Biochemist: The target is a response regulator transcription factor from an Anaerolineae bacterium, possibly just one domain of it: MLNRPVKYRVFIVEDHLAMRQAYAALIDREPNLELCGLAATAAEALQKIPECKPDLALIDVSLDGVSGIELIEQLQRLYPELLTLIISGHEESFYAQKAIQAGARGYIMKQRIQLISQAIQDVLNGKIYLSKKMKKSIFG

The starting binder is an antibody Fv, numbered sequentially along each chain: VH: QVQLQQSGAELVKPGASVKISCKASGVDIDQGLYNWVKQRPGKGLEWIGQIYPLIDFTNYNGKFKGKATLTADKSSSTAYMQLSSLSSEDSAVYFCARQVAKGDNAVFDYWGQGTSVTVSS VL: DIQMTQTTSSLSASLGDRVTISCRASQDISDYLNWYQQKPDGTVKLLIYYADELYSGVPSRFSGSGSGTDYSLTISNLEQEDIATYFCQQTYDDPFTFGGGTKLEIK

Where does it sit?

Structural biologist: The heavy chain lies against a target helix running from M19 to R29. The light chain reaches the target's H90–E91 loop, and both chains meet its M109–L115 and S131–K133 stretches. All structures and outcomes here come from computation, with nothing measured at the bench.

Biochemist: Each round is compared with the parent, the best design so far. Is the variant with heavy-chain Y52S and I55Y plus light-chain T91Y predicted to bind more strongly?

Structural biologist: No, it appears to bind far more weakly. In the parent, heavy-chain Y52 and I55 in CDR-H2 rest against the target's Q114 and its A22, A25 and L26, respectively. Light-chain T91 in CDR-L3 makes a backbone hydrogen bond to target R112. The variant can't be placed reliably. Losing one ring and adding two may spoil the fit, but no single swap can be blamed.

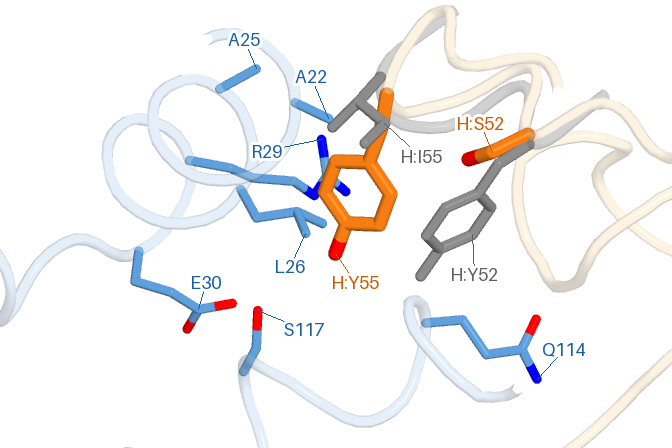
Heavy-chain I55Y and Y52S near target A22, A25, L26 and Q114, with old side chains gray, new ones orange and target residues blue. Only one of the repeated predictions is pictured each time, with dashes for its possible hydrogen bonds; a bond that most other predictions lack is treated as absent in the text.

Biochemist: Say whether heavy-chain D104T raises predicted binding.

Structural biologist: It doesn't; it lowers it sharply. This CDR-H3 aspartate touches target S131 and makes a backbone hydrogen bond to target R112. With threonine, no dependable pose emerges. Its branching may distort the loop, or the negative charge may matter in these basic surroundings.

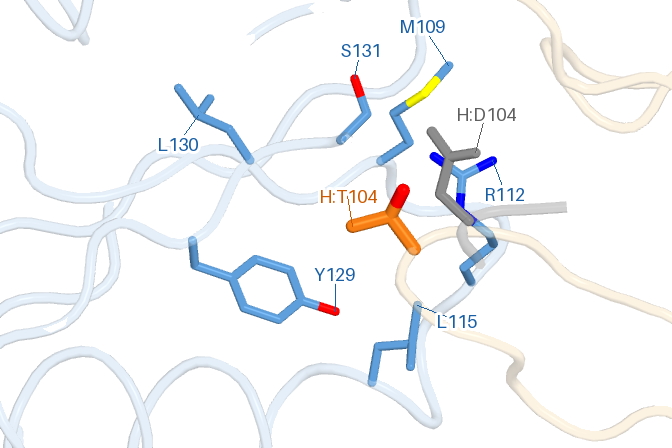
Heavy-chain D104T with target R112, L115 and S131.

Biochemist: Is heavy-chain L54H an upgrade over the parent?

Structural biologist: Yes, it's a predicted upgrade. Leucine in this CDR-H2 position simply leans on target R29. Histidine keeps that contact and adds a backbone hydrogen bond, though light-chain S30 loses its bond to target E91. A polar ring plausibly suits an arginine neighbor better. H54 carries forward.

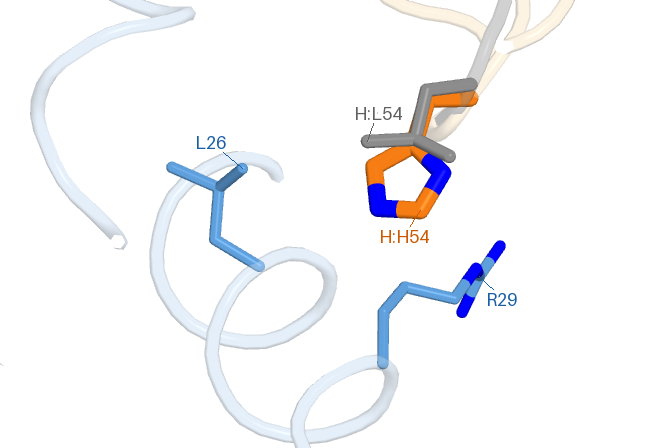
Heavy-chain L54H with target L26 and R29.

Biochemist: Should I expect light-chain Y32E to leave binding intact, or change it?

Structural biologist: Expect it to change, much for the worse. The CDR-L1 tyrosine lies against target M109, while the glutamate variant has no trustworthy placement. Glutamate probably makes a poor cover for methionine, and nearby target E91 may repel it.

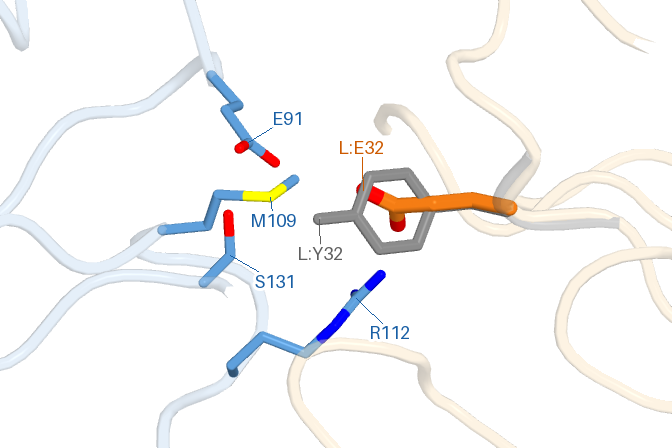
Light-chain Y32E, laid onto the parent's pose, with target E91, M109 and R112.

Biochemist: True or false: with heavy-chain Q99E, the binder no longer binds as well as the parent.

Structural biologist: False; it's predicted to bind about as well. The CDR-H3 glutamine only grazes target Q111 and Q114. Glutamate hydrogen-bonds to Q114, and heavy-chain I55 picks up target R29. The cost of stripping water from a carboxylate may cancel those gains. The parent stays.

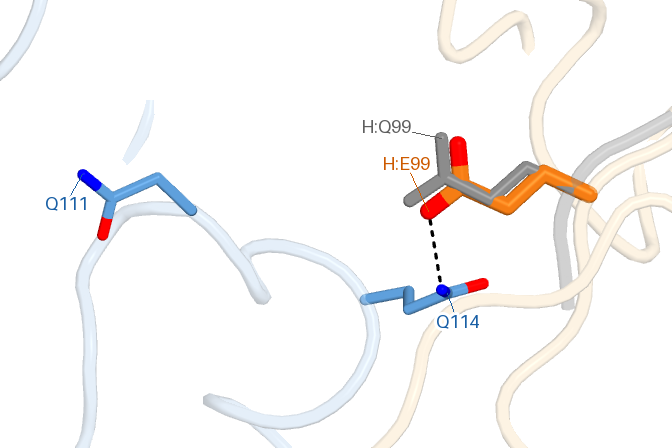
Heavy-chain Q99E with target Q111 and Q114.

Biochemist: Does light-chain D94F leave binding unchanged?

Structural biologist: Yes, essentially unchanged in the prediction. Aspartate in CDR-L3 hardly reaches target Q111, whereas phenylalanine settles against it, and heavy-chain Q99 gains a hydrogen bond to target Q114. A ring against a polar side chain may be worth little by itself, and the swap isn't kept.

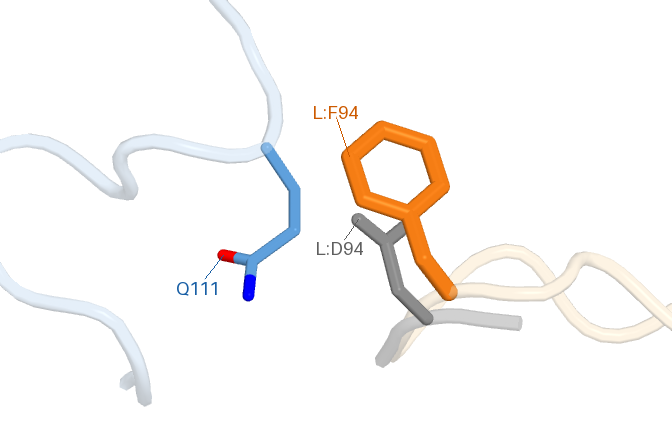
Light-chain D94F with target Q111.

Biochemist: Is the light-chain D31E variant predicted to bind more strongly?

Structural biologist: No, it appears comparable. This CDR-L1 aspartate forms a salt bridge with target K133 in the starting model, but neither it in the current parent nor the longer glutamate holds a lasting contact. That suggests a loose pairing, and D31 stays.

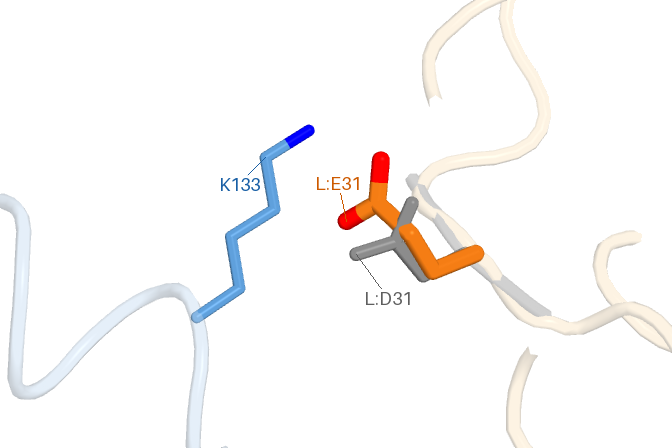
Light-chain D31E with target K133.

Biochemist: Say whether heavy-chain L33Y raises binding.

Structural biologist: It doesn't; predicted binding falls steeply. The CDR-H1 leucine sits against target Q114, and tyrosine leaves the complex without a credible arrangement. The likeliest reading is that the space is too tight for a long, rigid ring.

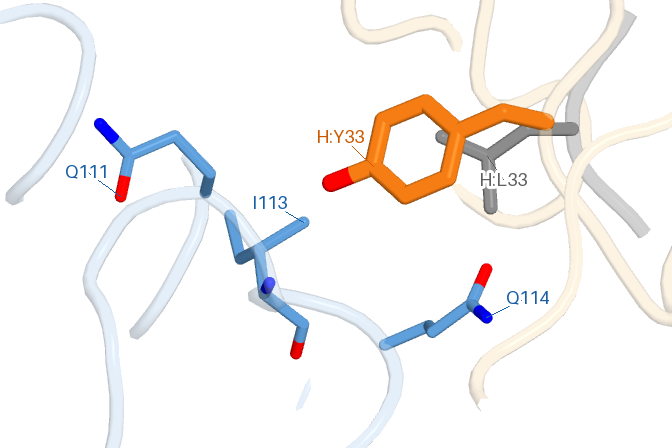
Heavy-chain L33Y with target Q111, I113 and Q114.

Biochemist: Is heavy-chain N105E an upgrade over the parent?

Structural biologist: Yes, the prediction makes it an upgrade. Asparagine in CDR-H3 just brushes target R112; glutamate, longer and negatively charged, forms a salt bridge with it. Light-chain Y32 also gains contact with R112, light-chain T91 adds a hydrogen bond to it, and light-chain Y92 meets target M109. The bridge may steady the arginine where both chains can engage it. E105 joins H54 in the parent.

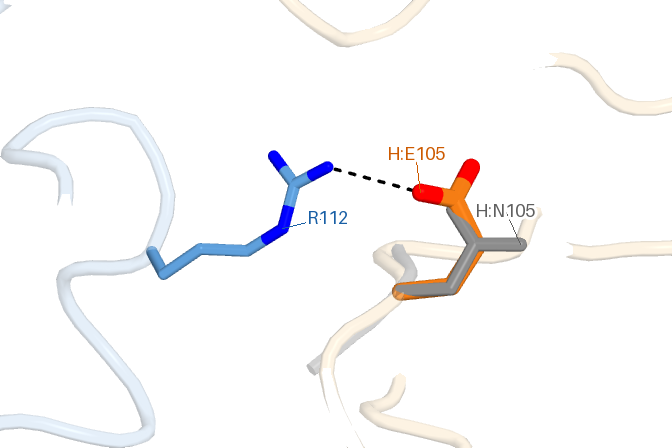
Heavy-chain N105E with target R112.

Biochemist: Should I expect heavy-chain I55Q to leave binding intact, or change it?

Structural biologist: Expect a large change for the worse. Isoleucine covers the nonpolar patch of target A22, A25 and L26, and with glutamine the binder finds no convincing position. Those side chains offer an amide no hydrogen-bond partners, which probably explains it. The earlier tyrosine here also fared badly, though alongside other swaps.

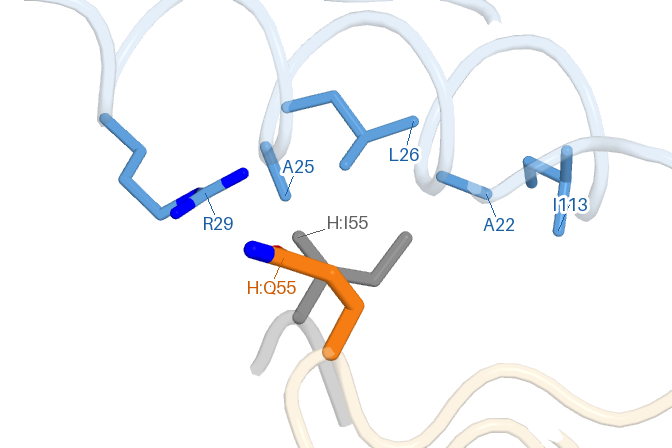
Heavy-chain I55Q with target A22, A25 and L26.

Biochemist: True or false: with heavy-chain Q99E on this newer parent, the binder no longer binds as well.

Structural biologist: False; modelled binding is again about the same. Glutamine already hydrogen-bonds to target Q114 in this parent, so glutamate seems merely to replace one bond with another. Q99 remains.

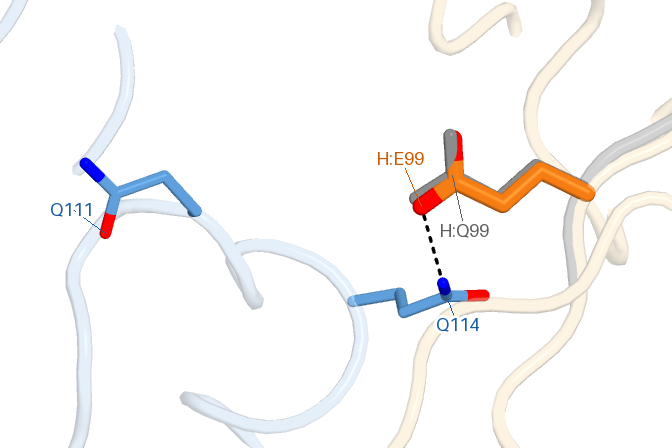
Heavy-chain Q99E with target Q111 and Q114.

Biochemist: Does heavy-chain F108Y leave binding unchanged?

Structural biologist: Yes, it's predicted to stay about level. Neither ring in this CDR-H3 position keeps in touch with the target, so the hydroxyl has no apparent partner there. Light-chain F96 gains contact with target Q111 while heavy-chain A101 loses its contact with target Q114, perhaps an even trade. The parent stands.

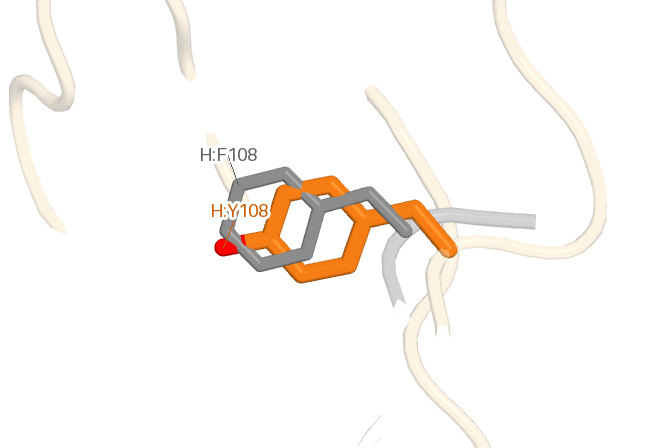
Heavy-chain F108Y, with no target residue close enough to draw.

Biochemist: Is the variant with heavy-chain Q99E and A106V plus light-chain D94F predicted to bind more strongly?

Structural biologist: Yes, it appears to bind more strongly. Heavy-chain E99 keeps the hydrogen bond to target Q114. Heavy-chain V106 in CDR-H3 touches target R112 as alanine does, with more nonpolar surface to offer. Light-chain F94 turns a glancing contact with target Q111 into a fuller one, and heavy-chain A101 gains a backbone hydrogen bond to Q114.

Q99E and D94F each look neutral alone, but A106V has no round to itself, so the gain could come from valine or from the combination. All three carry forward.

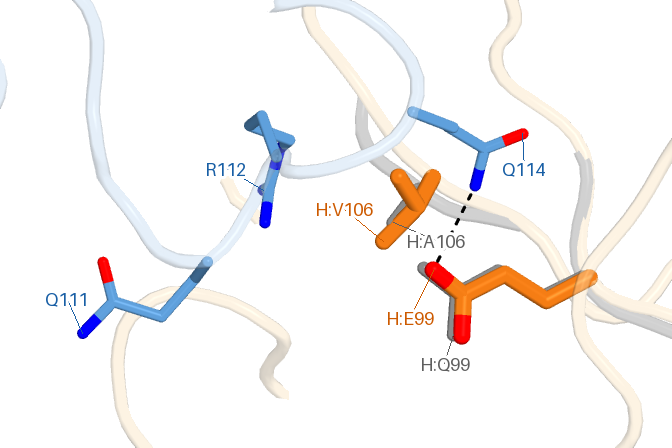
Heavy-chain A106V and Q99E with target Q111, R112 and Q114.

Biochemist: Say whether heavy-chain E105G raises binding.

Structural biologist: It doesn't; it lowers predicted binding. The salt bridge to target R112 goes, and glycine scarcely meets the arginine. Heavy-chain V106 loses R112 too, and light-chain Y32 lets go of target E91. New hydrogen bonds from light-chain Y32 and Y92 to target E92 apparently don't compensate. With both asparagine and glycine behind glutamate, the charge pairing looks valuable, so E105 stays.

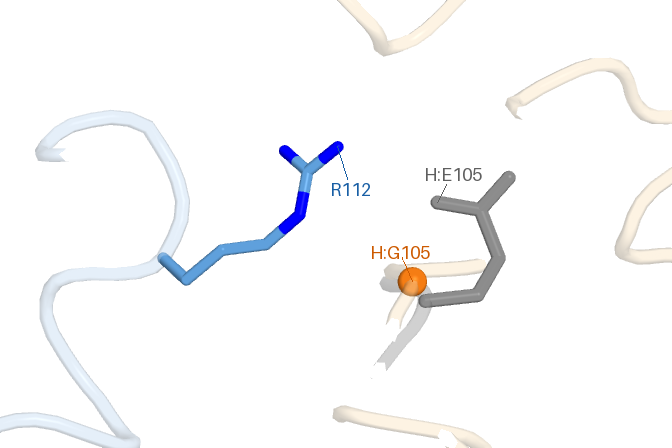
Heavy-chain E105G with target R112.

Biochemist: Which design comes out best overall?

Structural biologist: The one with heavy-chain L54H, Q99E, N105E and A106V and light-chain D94F. It is predicted to bind far better than the start, with a confidently modelled interface.

Its sequence is: VH: QVQLQQSGAELVKPGASVKISCKASGVDIDQGLYNWVKQRPGKGLEWIGQIYPHIDFTNYNGKFKGKATLTADKSSSTAYMQLSSLSSEDSAVYFCAREVAKGDEVVFDYWGQGTSVTVSS VL: DIQMTQTTSSLSASLGDRVTISCRASQDISDYLNWYQQKPDGTVKLLIYYADELYSGVPSRFSGSGSGTDYSLTISNLEQEDIATYFCQQTYDFPFTFGGGTKLEIK

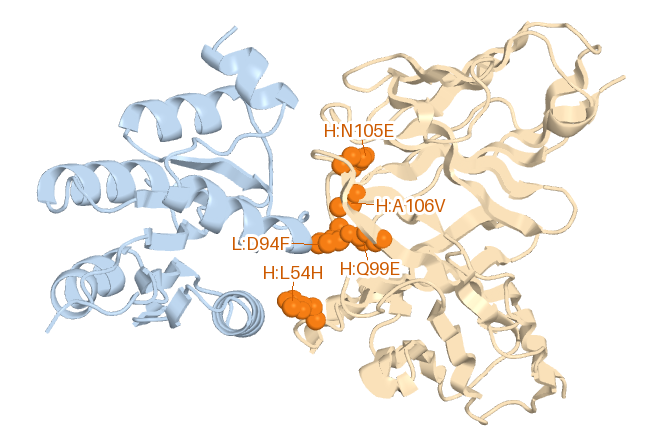
The whole final complex, with the target pale blue, the binder pale orange and side chains that differ from the start as orange spheres.

Biochemist: So what does this target want from a binder?

Structural biologist: The predictions favor surrounding target R112, with an acid at heavy-chain 105, aspartate kept at heavy-chain 104, a small nonpolar residue at heavy-chain 106, and light-chain T91 and Y32 alongside. Light-chain Y32 and Y92 also lay aromatic rings over target E91 and M109.

On the target's helix, they favor nonpolar heavy-chain I55 and F57 around A22, with heavy-chain H54 against R29. Target Q114 takes heavy-chain L33 and Y52 as close neighbors, and a hydrogen bond from either glutamine or glutamate at heavy-chain 99.

They argue against an amide at heavy-chain 55, a bulky ring at heavy-chain 33, threonine at heavy-chain 104, an acid at light-chain 32, and giving up the salt bridge to R112. Conservative swaps at light-chain 31 and heavy-chain 108 are predicted to matter little.